Q: The target is an SH3 domain-containing protein from Bacillaceae, possibly just one domain of it: MIQDKQCNMFKVMKQHKSSYPNPIQLSKNQAVIAGEKYSGNESWERWVYCFTLDKKLEGWVPEQIIKKVGKEALIIEDYIAKELNVEVGERIIKRKELNGWLWVKNVETEEEGWVPQENVKPIAVEE

The starting design is a 65-residue minibinder: SEEEVREFEARMAGKLSRLPPPARRLFVAILRAAKDNEAAYRRVEGMSVDELRAFLERVAREEQQ

A model of the two together, with the target as the first chain:
């Protein structure tokens, strides 16, 4: 248990605040309306602006989890665009990483969400 | 200051949500670098989403050179 924290523990070095009060949330095999994809910059091209079919939610979705099947775009794994509000000095545990963002769990609050990789730095457990 | 950047970011939230995440991250980095430049903040605040996207695309290309 303690050894796992050493591998995935991070400290917040720059504040992050979510831009999404109602983040898009998608389930595996859900169909979406896949919208605009930016061209000309490789990192920007890794994101597709999507809408749920009922149009209740919209947001940026990693291209890696979108599969085109004929005219349809299907989601290949569960995803939520929820970002975590974090303050300098908070400790977080990395769960996964995608397109320059880390899905993390805040050690104190147990809340989960995406934070930019550049806003955090890995730390050793013996701190 | 980080608080001033955060407050400006909140005012811009509707425009920022339509930028791809890496573009939004670049925008925040630019604001932090220019935190005492009120004229730069006013100019950016006056941009449409399309103007802001084009501006950030130019900055991103220049940083690659």

How does it sit?

A: The binder's Pro20, Pro21 and Pro22 lie against an aromatic surface formed by the target's Tyr38, Trp44, Trp47, Trp60 and Trp101. From the binder's second helix, Arg24 and Arg25 form salt bridges with the target's Glu83 and Glu118, while its fourth helix rests on Trp44. All structures and binding outcomes here are computed, not measured.

Q: Give me a call on the first trial, A23G+R24I: keep, cut, or indifferent?

A: Cut; predicted binding worsens. The binder's Ala23 touches the target's Trp44, and Arg24 hydrogen-bonds to Ser19 and Tyr20 besides pairing with Glu83. Glycine may loosen the helix and isoleucine cannot make those bonds, but the variant has no reliable pose to check.

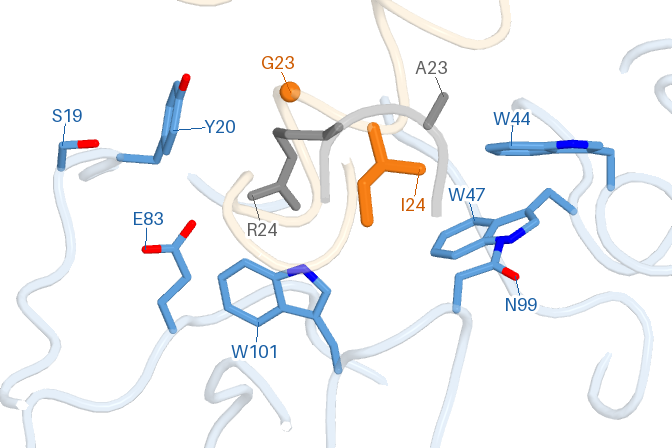
A23G+R24I near the target's Ser19, Tyr20, Trp44 and Glu83, with old side chains gray, new ones orange and target residues blue. The close-ups each come from a single predicted structure, whose polar contacts are dashed; a bond that most other predictions lack is treated as absent in the text.

Q: If E9V+L19N were made, would you call the result a stronger or weaker binder?

A: Much weaker, as predicted, with no dependable placement. The binder's Glu9 has no steady contact here, and Leu19 bonds to the target's Trp60 through its backbone. Asparagine keeps that backbone, so it may instead disturb the loop's shape.

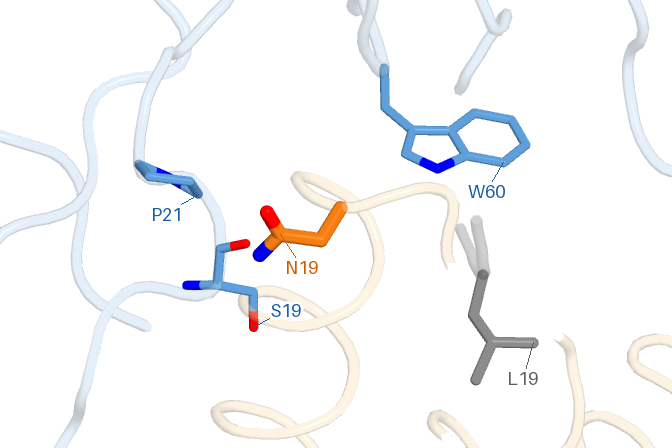
L19N overlaid on the earlier pose, near the target's Ser19, Pro21 and Trp60.

Q: Does P20M+P22Y make this a better binder?

A: No, a far worse one in the prediction, and its pose is uncertain. The binder's Pro20 lies against the target's Tyr38, Trp44 and Trp60, and Pro22 against Ser43, Trp44 and Trp47. Rigid proline rings suit aromatic faces, which larger, more mobile side chains probably fit poorly.

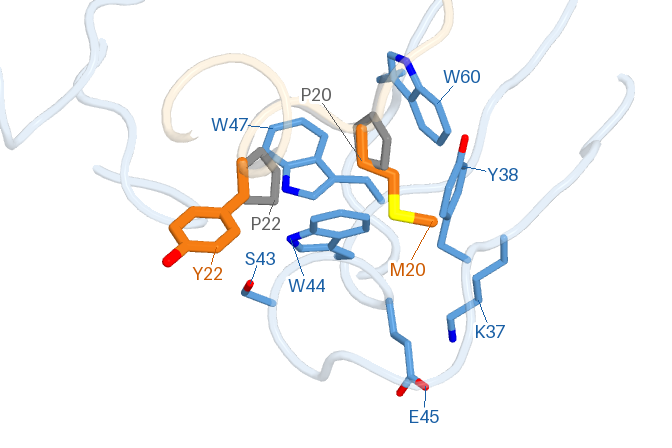
P20M+P22Y overlaid on the earlier pose, near the target's Tyr38, Trp44, Trp47 and Trp60.

Q: Say we engineered S17G+P22Y into the binder. Gain, loss, or no real change?

A: A large predicted loss, again without a trustworthy pose. The binder's Ser17 touches the target's Tyr20 and bonds to Trp60 through its backbone, which glycine could loosen. Tyr22 recurs, suggesting a poor fit beside Trp44 and Trp47, though it is never tried alone.

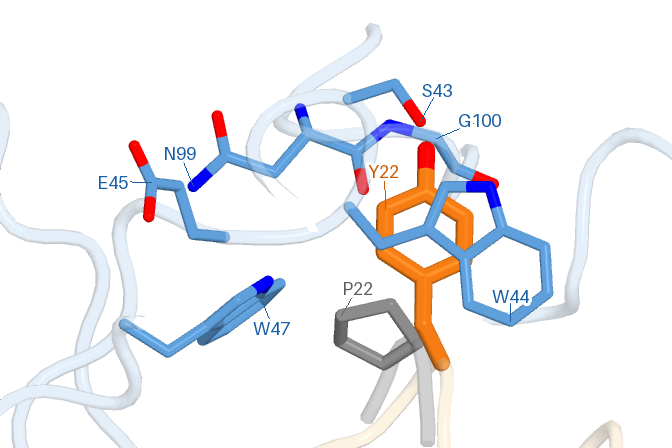
P22Y beside the target's Ser43, Trp44 and Trp47.

Q: Keep, cut, or indifferent on E9D+R24Y?

A: Cut; computed binding worsens sharply, and no clear pose emerges. The replacement at binder position 9 is conservative. Tyrosine at 24 removes the charge facing the target's Glu83 and may crowd Tyr20 and Trp101.

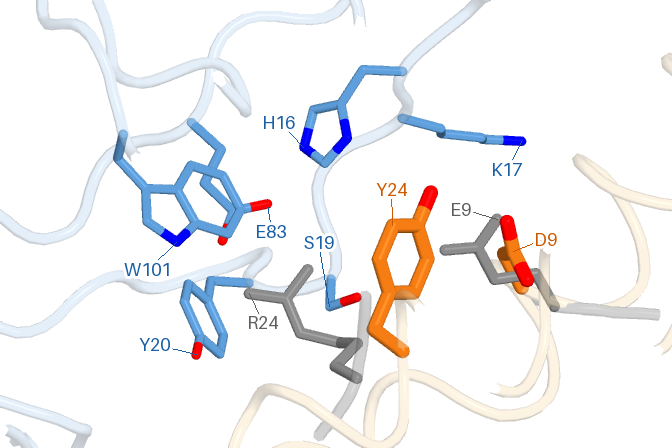
E9D+R24Y overlaid on the earlier pose, near the target's Ser19, Tyr20, Glu83 and Trp101.

Q: Would R25H+E57N give a stronger or weaker binder?

A: Stronger, by prediction, so this becomes the parent sequence. The binder's His25 gives up arginine's salt bridge and Trp101 contact but hydrogen-bonds to the target's Glu118 and Asn119. Asn57 leaves Trp44 to bond with Tyr38 and touch Gly40. Elsewhere, binder Arg53 pairs with target Glu36, Leu26 reaches Trp44, and Pro20 shifts from Trp44 to Trp47. Shorter polar side chains seem to fit well, though the credit cannot be divided.

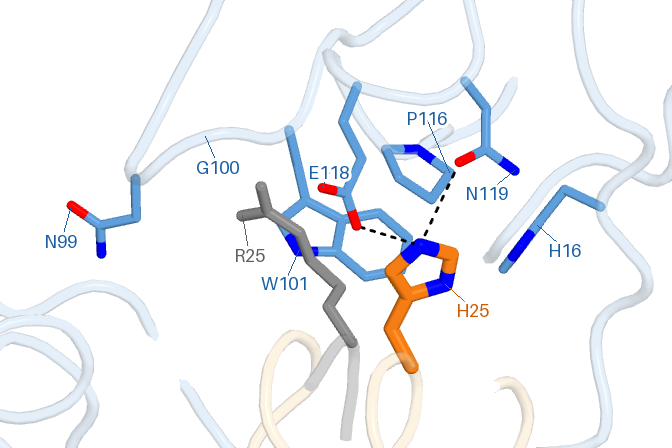
R25H beside the target's Trp101, Pro116, Glu118 and Asn119.

Q: Does R18L+R61G improve the binder?

A: No, it is predicted to be worse. The binder's Leu18 still lies against the target's Tyr49, as arginine does. Gly61 loses Arg61's hydrogen bond to the Gly40 backbone and only grazes Asn41, which may account for the drop.

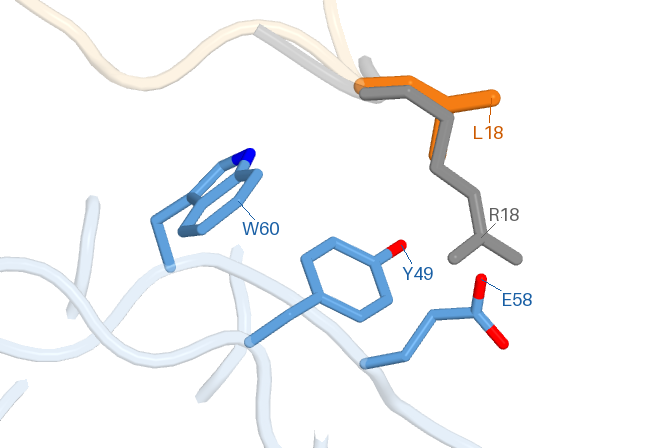
R18L near the target's Tyr49, Glu58 and Trp60.

Q: Say we introduced A29N+D36G. Gain, loss, or no real change?

A: A predicted gain, and both replacements join the parent sequence. The binder's Ala29 only brushes the target's Lys14, whereas asparagine, both donor and acceptor, hydrogen-bonds to Lys14 and Glu118. Binder position 36, in a loop, has no steady contact either way, though glycine could help indirectly.

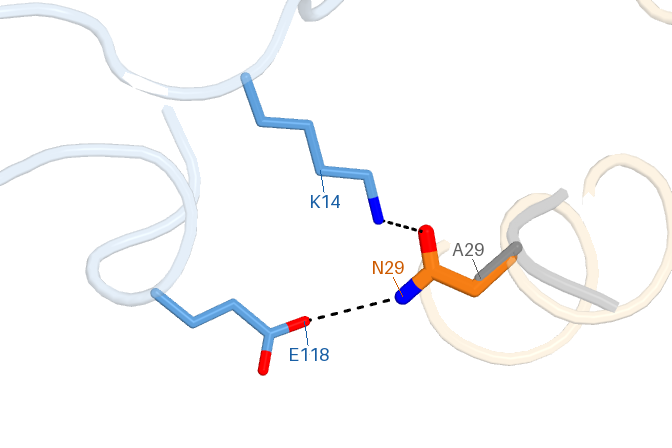
A29N with the target's Lys14 and Glu118.

Q: Give me a call on E9R+R61F.

A: Cut; modelled binding worsens. In the current parent sequence, Glu9 hydrogen-bonds to the target's Ser19; arginine bonds to the Lys17 backbone instead. The binder's Phe61 cannot reproduce Arg61's bond to Gly40, and a new bond from binder Arg32 to target Gln15 apparently does not compensate.

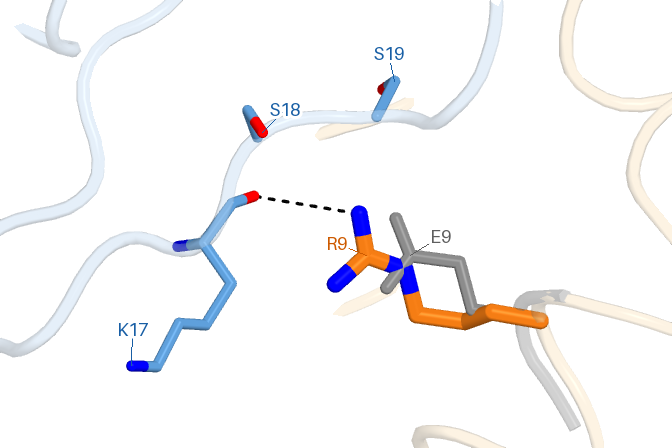
E9R near the target's Lys17, Ser18 and Ser19.

Q: With R53I+N57E, is the result stronger or weaker?

A: Weaker, the prediction says. The binder's Ile53 still touches the target's Tyr38 but cannot pair with Glu36. Glu57 returns to Trp44, giving up the Tyr38 hydrogen bond. Binder Pro20 also loses Trp47, and Leu26 loses Trp44, suggesting that the fourth helix helps seat the central contacts.

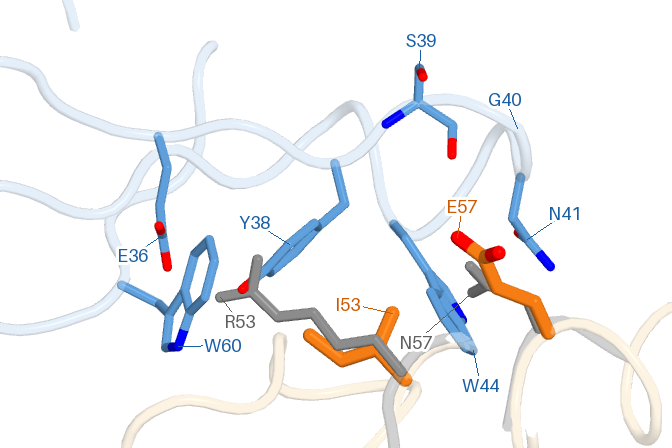
R53I+N57E near the target's Glu36, Tyr38, Gly40 and Trp44.

Q: Does E9N+N57T make a better binder?

A: No, a worse one as modelled. The binder's Asn9 loses the bond to the target's Ser19. Thr57 keeps the Tyr38 hydrogen bond but lacks asparagine's snug fit against Tyr38, Gly40 and Asn41, and binder Gln64 lets go of Ser43. That Tyr38 bond alone may not be enough.

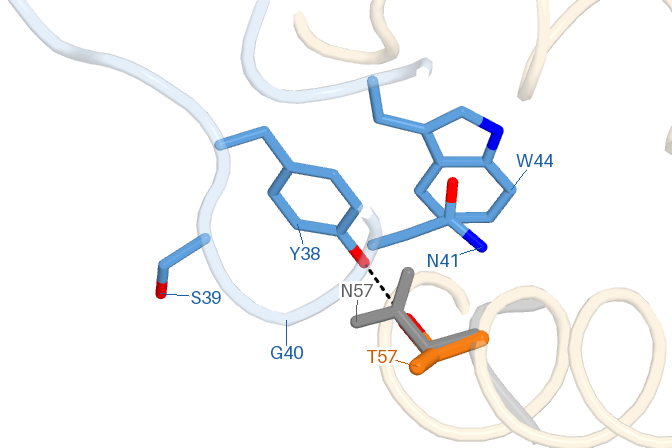
N57T beside the target's Tyr38, Gly40 and Asn41.

Q: And H25E+L56Y: gain, loss, or no real change?

A: A large computed loss, with no convincing pose. Glutamate replaces the binder's His25, a hydrogen-bond partner of the target's Glu118, and would probably repel that residue. Tyrosine may also be too bulky where binder Leu56 meets Trp44.

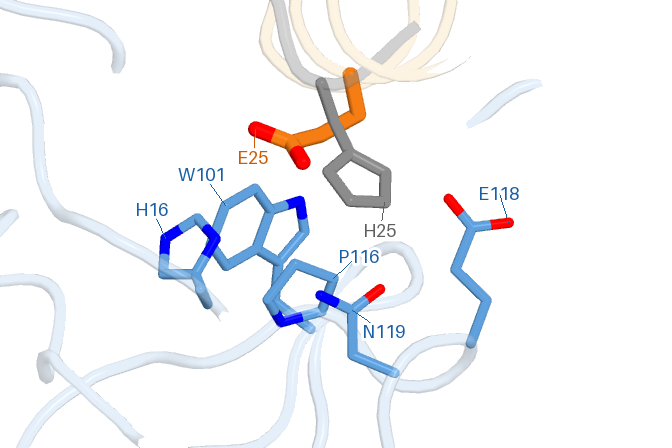
H25E near the target's Pro116, Glu118 and Asn119.

Q: Keep, cut, or indifferent on R24A?

A: Indifferent; predicted binding is flat, and the parent sequence stays. Alanine gives up the Glu83 salt bridge and Ser19 hydrogen bond, only skimming the target. Meanwhile the binder's Leu19 and Pro21 reach the target's Tyr20, and His25 reaches Trp101, perhaps compensating. So lost arginine contacts alone seem unlikely to explain the isoleucine and tyrosine variants; bulk or the accompanying replacements may matter.

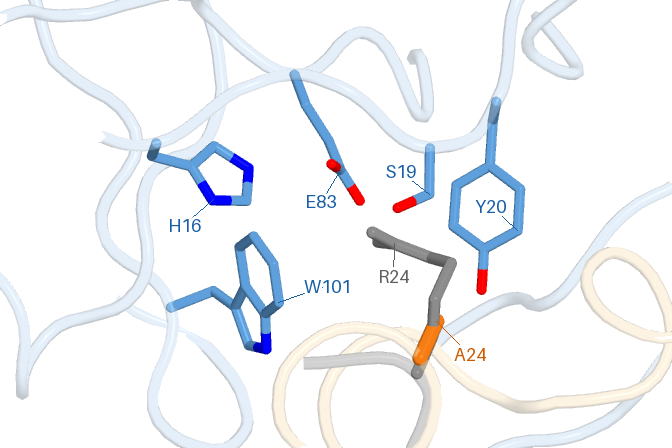
R24A near the target's Ser19, Tyr20 and Glu83.

Q: If R53S were made, stronger or weaker?

A: Weaker in the prediction. The binder's Ser53 still touches the target's Tyr38 but loses the Glu36 salt bridge, despite binder Asn57 gaining a bond to the Gly40 backbone. This single replacement suggests that arginine's reach and charge matter here, consistent with the isoleucine variant.

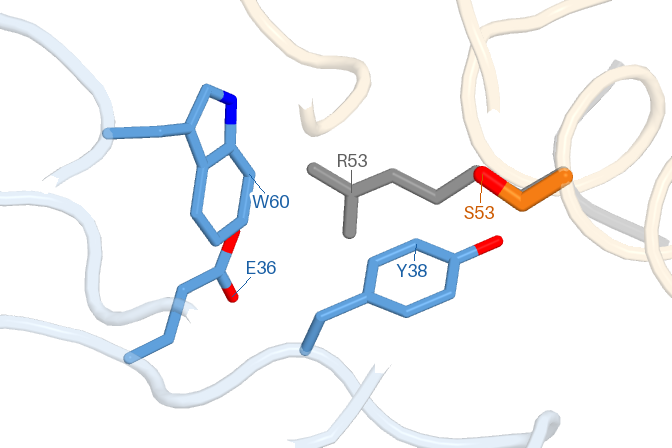
R53S near the target's Glu36, Tyr38 and Trp60.

Q: Does F8L make this a better binder?

A: Yes, it is predicted to, and it enters the parent sequence. Neither phenylalanine nor leucine at this position in the binder's first helix touches the target steadily, so contacts do not explain the result. An effect on the binder's own fold is possible.

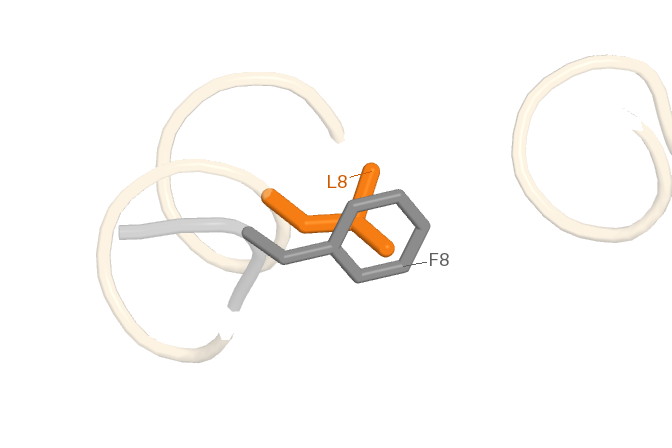
F8L, with no target residue close enough to be drawn.

Q: Say we engineered in S17T+A23S. Gain, loss, or no real change?

A: A large predicted loss, which the contacts leave unexplained. The binder's Thr17 keeps the backbone bond to the target's Trp60, and Ser23 still touches Trp44. Threonine's branching or serine's polarity against the tryptophan ring could be responsible.

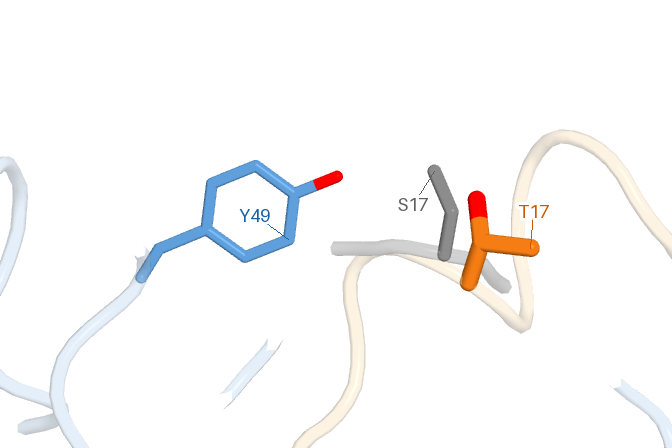
S17T near the target's Tyr49.

Q: What is your call on R24D?

A: Cut; predicted binding worsens greatly. The binder's Asp24 still touches the target's Tyr20 but loses arginine's hydrogen bonds and Glu83 salt bridge. Since alanine is tolerated, the likely problem is negative charge near Glu83.

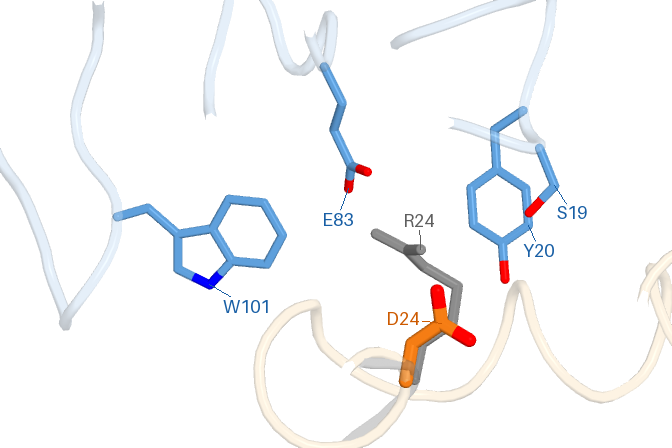
R24D near the target's Ser19, Tyr20, Glu83 and Trp101.

Q: Which design comes out best overall?

A: The one carrying F8L+R25H+A29N+D36G+E57N: SEEEVRELEARMAGKLSRLPPPARHLFVNILRAAKGNEAAYRRVEGMSVDELRAFLNRVAREEQQ

It is predicted to bind far better than the start, with a confidently modelled interface, although Asn29's hydrogen bonds do not persist in this structure.

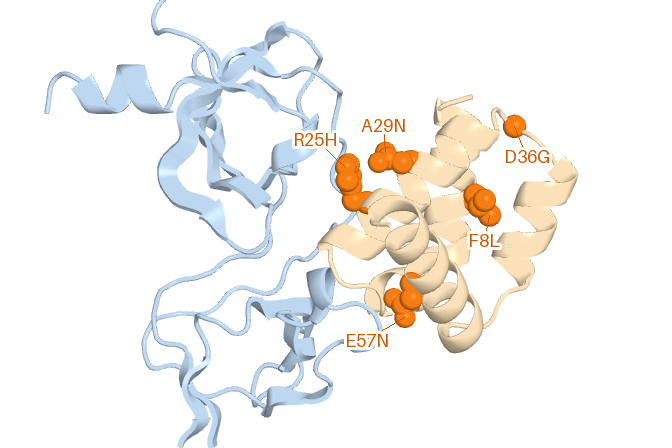
The final complex, target pale blue and binder pale orange, with side chains that differ from the start as orange spheres.

Q: What does this target want from a binder?

A: The predictions favor prolines at binder positions 20 to 22 against the target's aromatic surface, with the backbone at 17 and 19 bonding to Trp60. They favor keeping Ser17, and nonpolar Ala23, Leu26 and Leu56 around the target's Trp44.

At the edges, they favor the binder's Arg53 opposite the target's Glu36, Asn57 against Tyr38 and Gly40, and His25 bonding to Glu118 and Asn119. Binder position 24 accepts arginine or alanine, and leucine is preferred to phenylalanine at 8, away from the interface.

They disfavor aspartate at binder position 24 and loss of Arg53. Less certainly, since these replacements come in pairs, they disfavor glutamate at 25, tyrosine at 22, 24 or 56, and replacing Leu19 or Arg61.